Biochemist: The target is an arylsulfate sulfotransferase-like protein from Alphaproteobacteria, possibly one domain of it, and the binder is a nanobody, numbered sequentially along its chain.

Target: MSLVKRSLTLKGHRTSLALEPEFWQVLDETARSRKASLASVVDAIDGERPPEQALSSAVRVWVIRTLRRAART

Starting nanobody: QVQLQESGGGLVQAGGSLRLSCAASGSTSGIPLMGWYRQAPGKQRELVAVILAGVTIYADSVKGRFTISRDNAKNTVYLQMDSLRPEDTAVYYCNAISALKGPKSYWGQGTQVTVSS

Predicted complex (target, then binder):
């Protein structure tokens, strides 16, 4: 799968994030269900990640864990 | 609906290897997340490994010994298990989670893995 790039404003800074489409789908659905912007969802993930972890990695892990929780596996 | 069929379980000596397979059939479009869980007698089912779009997460107890992979053309997920230990003895279950129209979890019947000392 090719990566899809989107630009987001996080804490006043433009950030480019490239993810596989499956990850964007879950992020978009999460933002919609929480009545929040995509940027605010990603911003929360960014603020919680360890400093050594790339944002794209943190987002991917978060998406996987969120799907598992929602499916109550 | 999705049906999952595991194979590859069996009896192996400690230090040995096994490769589990799980073939998905049925309505398989839009199933991004697949993985393996295991349950030993008297214990709760625990995560072993999951994979989504090439991204993997492993339980700490299996890191470096187990490798999950997926063949999208065959809708099949694999678990290569190396350096097996007696504590890896469990029923291993394949799992798939659909992302569409609310997440839904599908489970296989399980395959027994027994590691003798």
């Amino acid at each position: 799968m090719s990566l899809v790039k989107r630009s987001l404003t996080l804490k006043g800074h433009r950030t480019s994030l490239a993810l596989e489409p499956e990850f964007w789908q879950v992020l978009d659905e999460t933002a919609r269900s929480r009545k929040a912007s995509l940027a605010s969802v990603v911003d929360a993930i960014d603020g919680e990640r360890p400093p050594e972890q790339a944002l794209s990695s943190a987002v991917r892990v978060w998406v996987i864990r969120t799907l598992r929780r929602a499916a109550r596996t | 609906q999705v049906q999952l069929q595991e194979s590859g379980g069996g009896l192996v000596q400690a230090g040995g290897s096994l490769r589990l397979s799980c073939a998905a059939s049925g309505s398989t479009s839009g199933i991004p997340l697949m993985g393996w869980y295991r349950q030993a007698p008297g214990k709760q089912r625990e995560l072993v490994a999951v994979i989504l779009a090439g991204v993997t997460i492993y339980a700490d107890s299996v890191k470096g010994r187990f490798t999950i992979s997926r063949d999208n053309a065959k809708n099949t997920v694999y678990l290569q298990m190396d350096s097996l230990r007696p504590e890896d003895t469990a029923v291993y279950y394949c799992n798939a989670i659909s992302a569409l129209k609310g997440p839904k979890s599908y489970w296989g019947q399980g395959t027994q893995v027994t590691v003798s000392s």

What is the site like?

Structural biologist: It is mostly helical, with the target's hydrophobic F23, I64 and L67 among charged residues such as E20, E22, R60 and R68. All structures and binding effects here come from computed models of the complex, not from measurements.

Biochemist: What about I to W at position 57 in CDR2, with I to M at position 97 in CDR3?

Structural biologist: I57 rests on target V61 and I64, and I97 on target R68 and A71. The variant ranks far lower than the start. No reliable binding arrangement emerges; tryptophan may be too bulky, but either mutation could be responsible.

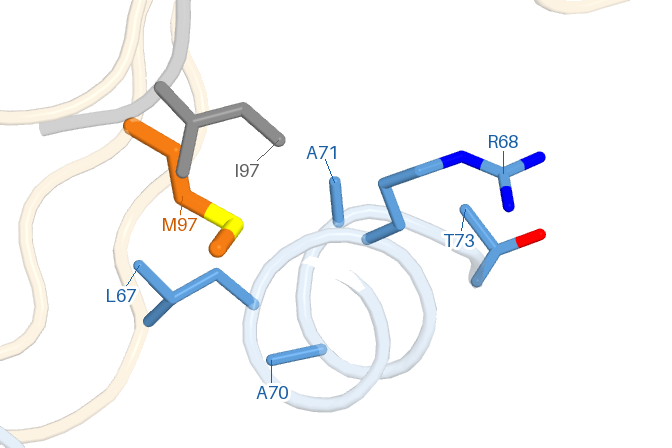
I to M at position 97 near target R68 and A71, with the old side chain gray, the new orange and target residues blue. Each close-up shows one of several predicted models, with close polar atoms joined by dashes; the description keeps to bonds found in a majority of the models.

Biochemist: And L to F at position 33 in CDR1, with P to L at position 103 in CDR3?

Structural biologist: L33 touches target I64 and L67, while P103 meets target A70 and A71. The ranking hardly moves, so the start stays. The nanobody shifts, putting F33 on target L67 and L103 on target V26, E29 and L67. Binder Y37 loses its hydrogen bond to target R68, so gains and losses may cancel.

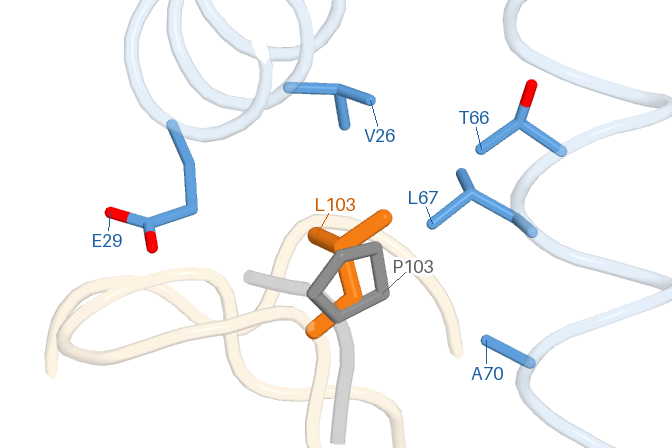
P to L at position 103 near target V26, E29 and L67, with the old binder overlaid on the new pose.

Biochemist: What does V to Y at position 55 do?

Structural biologist: This CDR2 valine lies against target F23, R60 and I64. The predicted effect is positive, making this the best design so far. Tyrosine keeps those contacts and adds target V61, probably because its ring covers more surface.

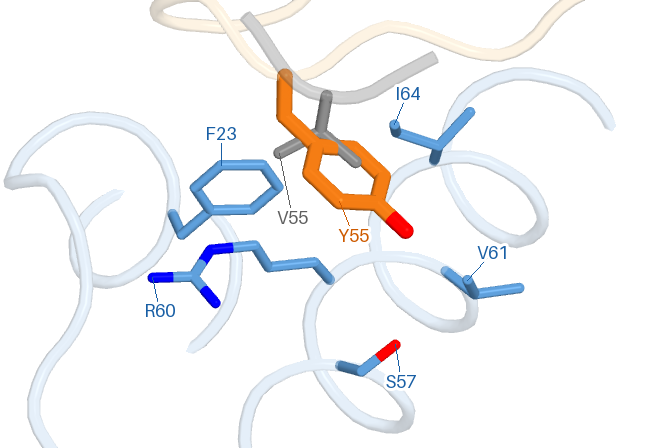
V to Y at position 55 beside target F23, R60, V61 and I64.

Biochemist: On that background, what about A to N at position 53 and G to Y at position 54?

Structural biologist: In CDR2, A53 contacts target E20 and E22, and G54 grazes target M1. The pair is predicted to diminish binding sharply. N53 hydrogen-bonds to target E22 and Y54 rests on M1, but binder L47 leaves target R68. Perhaps the loop needs glycine's flexibility.

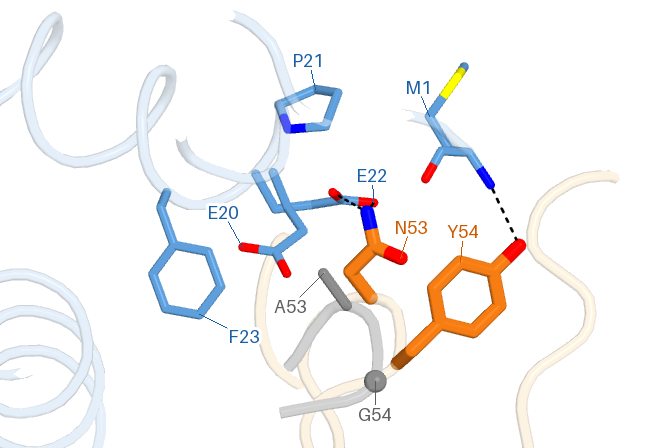
A to N at position 53 and G to Y at position 54, near target M1, E20 and E22.

Biochemist: How about L to W at position 33 with Y to D at position 55?

Structural biologist: L33 now touches target I64, L67 and R68, and Y55 covers target F23, R60, V61 and I64. The predicted effect is strongly negative, with no convincing complex. Aspartate may suit that largely nonpolar patch poorly, and tryptophan may crowd the helix.

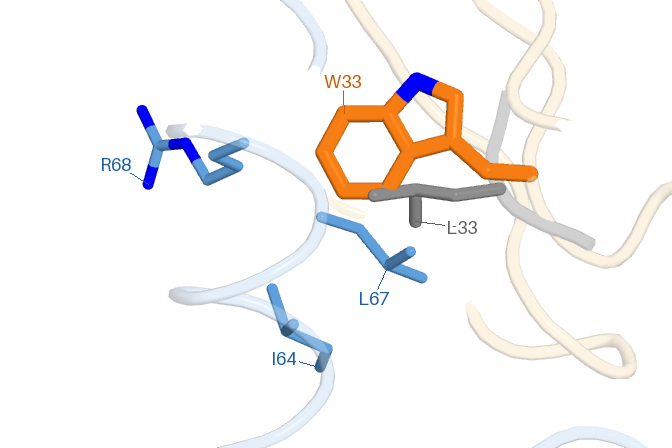
L to W at position 33 near target I64, L67 and R68.

Biochemist: And I to E at position 97 with L to Q at position 100, both in CDR3?

Structural biologist: I97 meets target L67, R68 and A71; L100 has no consistent partner. This ranks lower. E97 hydrogen-bonds to the backbone of target A71 without pairing with R68, and Q100 skims target Q25 and E29. Partly burying a charge may cost more than that bond returns.

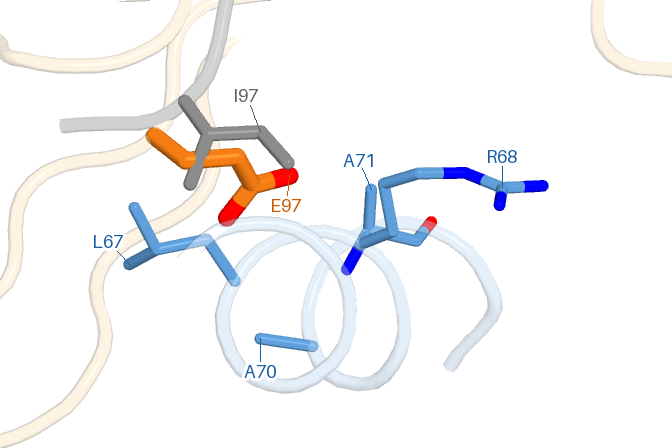
I to E at position 97 among target L67, R68, A70 and A71.

Biochemist: What about I to V at position 97 alone?

Structural biologist: Again, isoleucine spans target L67, R68 and A71. Predicted binding is essentially unchanged, and I97 stays. Valine retains only target L67, but new contacts from binder P32 and Y37 may compensate.

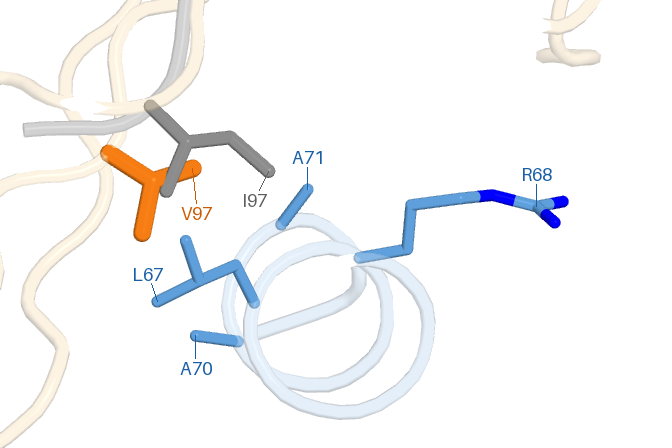
I to V at position 97 near target L67, R68 and A71.

Biochemist: And A to P at position 99 with P to Y at position 103?

Structural biologist: In CDR3, A99 brushes target V26 and L67, while P103 sits on target L67, A70 and A71. The predicted effect is negative. P99 meets target Q25, V26 and E29, and Y103 hydrogen-bonds to target T30, yet binder Y55 trades target V61 and I64 for polar contacts. Moving the proline may reshape the loop unfavorably.

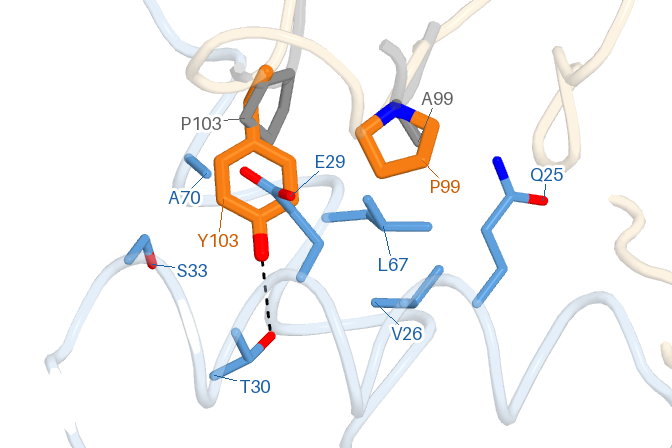
A to P at position 99 and P to Y at position 103, near target V26, E29, T30 and L67.

Biochemist: What happens with A to E at position 53 and G to R at position 54?

Structural biologist: A53 adjoins target E20 and E22, with G54 just reaching target M1. The variant ranks much lower and cannot be placed reliably. Repulsion between glutamates is plausible, as is a cost of replacing glycine.

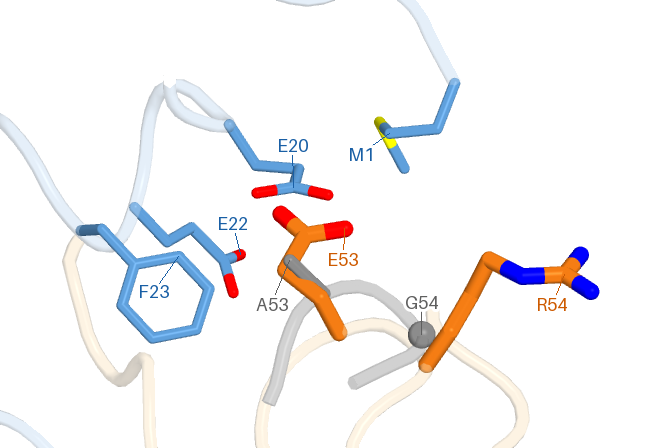
A to E at position 53 and G to R at position 54, near target M1, E20 and E22.

Biochemist: And L to V at position 52 with I to E at position 57?

Structural biologist: Both CDR2 residues touch target I64, and L52 also meets target E22 and F23. Together the mutations are predicted to boost binding, and both join Y55 in the best design so far. V52 keeps target F23 and I64, while E57 keeps I64 and forms salt bridges with target R65 and R68. Charge pairing probably helps, though neither mutation is isolated.

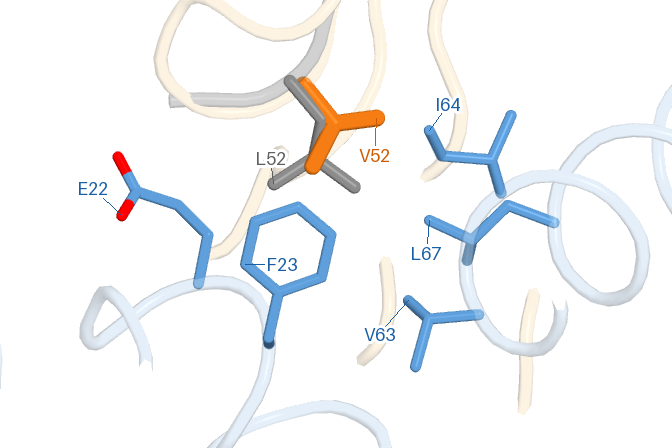
L to V at position 52 near target E22, F23 and I64.

Biochemist: What about P to L at position 103 with S to A at position 105?

Structural biologist: Both CDR3 residues now only skim target A70, and S105 also target A71. This ranks higher, so both mutations carry forward. L103 settles against target L67 and A70, binder V52 gains L67, and A105 remains peripheral. Fuller hydrophobic packing may explain the pair's benefit.

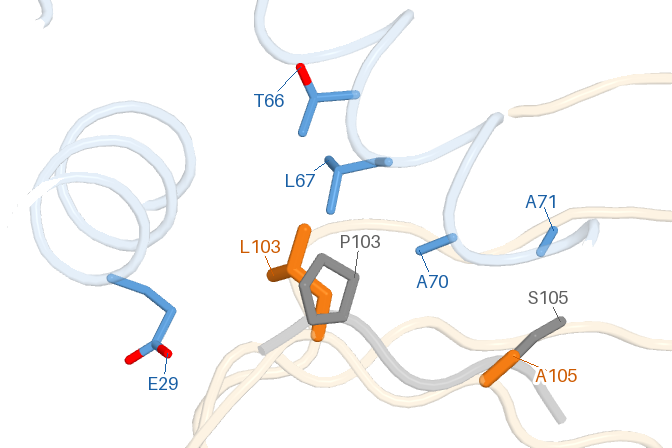
P to L at position 103 and S to A at position 105, near target L67, A70 and A71.

Biochemist: And L to F at position 33 with G to N at position 102?

Structural biologist: L33 touches target L67, and the backbone of G102 in CDR3 hydrogen-bonds to target E29. The pair is predicted to diminish binding. F33 adds target R68, and N102 keeps the backbone bond while adding one to target S33. However, binder P32, V50 and L103 each lose some earlier packing, which may outweigh the gains.

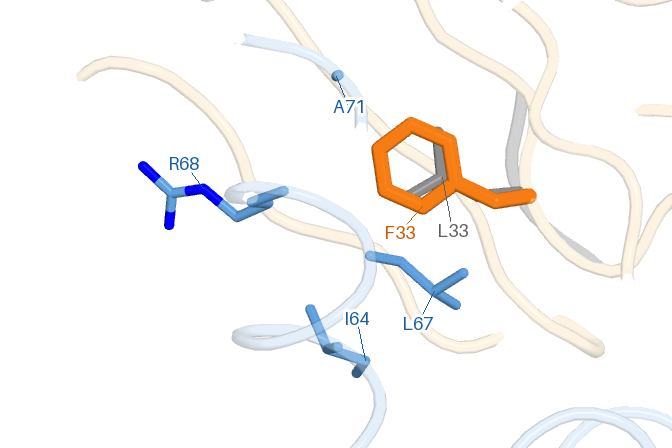
L to F at position 33 near target I64, L67 and R68.

Biochemist: How does L to D at position 33 fare with Y to V at position 55?

Structural biologist: L33 rests on target L67; Y55 now lies against target F23 and hydrogen-bonds to target E20 and R60. The predicted effect is severely negative, leaving no dependable complex. Valine cannot make those side-chain bonds, and aspartate probably fits badly against leucine.

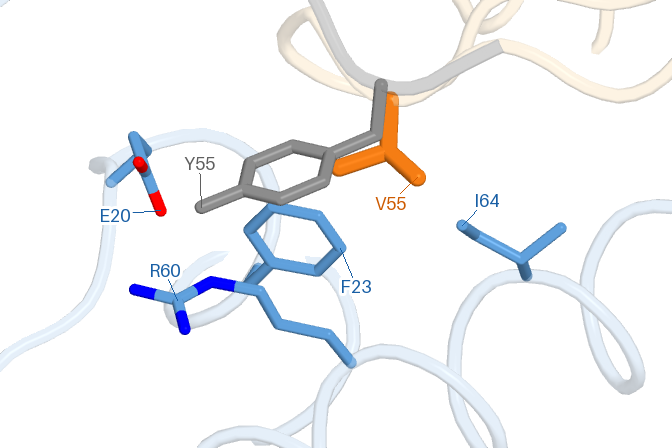
Y to V at position 55 near target E20, F23 and R60, with the variant overlaid on the earlier pose.

Biochemist: And V to D at position 52 with G to K at position 102?

Structural biologist: V52 nestles among target F23, I64 and L67, while G102 bonds to target E29. This ranks far lower, and its placement is uncertain. Burying aspartate is a likely cause, though lysine could also disturb CDR3.

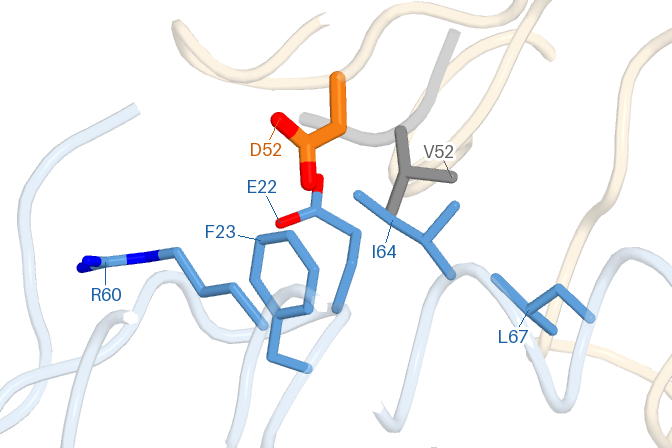
V to D at position 52 near target F23, I64 and L67.

Biochemist: What about L to V at position 100?

Structural biologist: Leucine only grazes target Q25. The predicted effect is neutral, and L100 stays. Valine grazes the same residue, suggesting that this position contributes little.

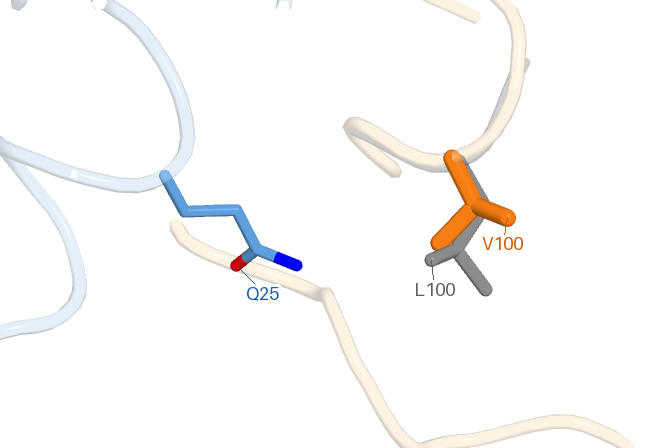
L to V at position 100 beside target Q25.

Biochemist: And V to T at position 52?

Structural biologist: Valine contacts target F23, I64 and L67. Threonine ranks lower. It keeps target F23 and I64 but loses L67, and binder L103 leaves target L67 and A70. Since the shapes are similar, the polar hydroxyl is probably responsible.

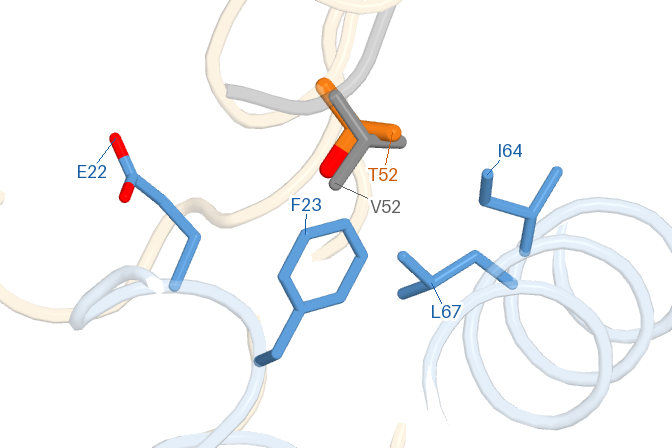
V to T at position 52 near target F23, I64 and L67.

Biochemist: What about N to L at position 95 with L to S at position 100?

Structural biologist: These CDR3 residues lightly touch target A71 and Q25, respectively. The variant ranks about level and is not kept. L95 presses against target A71 and S100 brushes target E29, while binder Y37 loses target A71 and binder V50 loses target R68, perhaps an even exchange.

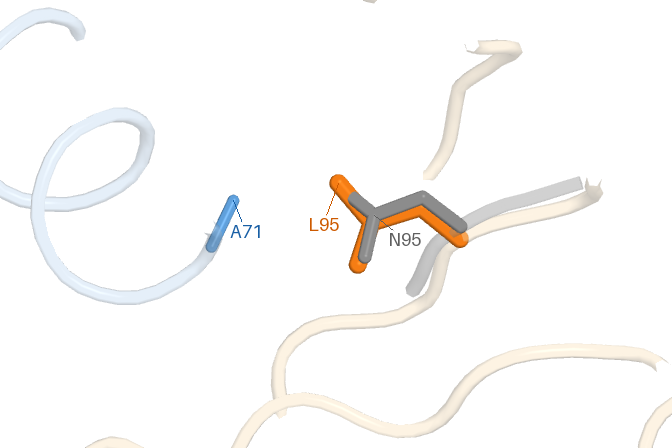
N to L at position 95 beside target A71.

Biochemist: Which design is best overall?

Structural biologist: The one carrying V52, Y55, E57, L103 and A105. It ranks far higher than the start, with a confidently predicted interface.

Its sequence: QVQLQESGGGLVQAGGSLRLSCAASGSTSGIPLMGWYRQAPGKQRELVAVIVAGYTEYADSVKGRFTISRDNAKNTVYLQMDSLRPEDTAVYYCNAISALKGLKAYWGQGTQVTVSS

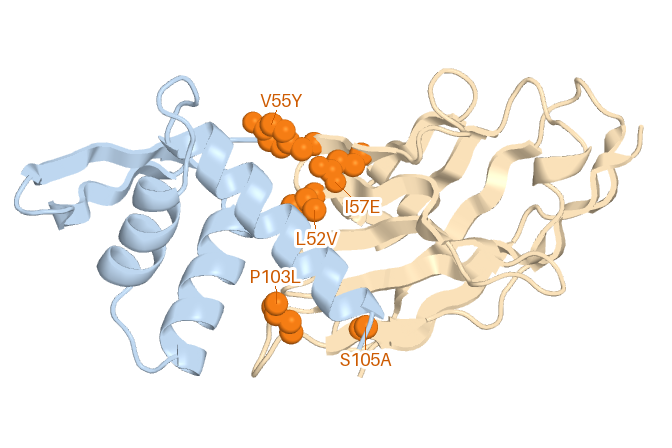
The final complex, with the target pale blue, the binder pale orange and mutated side chains as orange spheres.

Biochemist: What does this target want from a binder?

Structural biologist: The predictions favor nonpolar cover for target F23, I64, L67 and A70, supplied by binder P32, L33, V52, I97 and L103. Around that core, they favor tyrosine at position 55 for packing and hydrogen bonds to target E20 and R60, glutamate at 57 facing target R68, and a backbone hydrogen bond from glycine 102 to target E29. Position 100 appears tolerant.

They disfavor polarity at binder position 52. Less certainly, because those mutations come in pairs, they also disfavor acidic residues at 33, 53, 55 or 97, extra bulk at 33 or 57, and replacing the glycines at 54 and 102.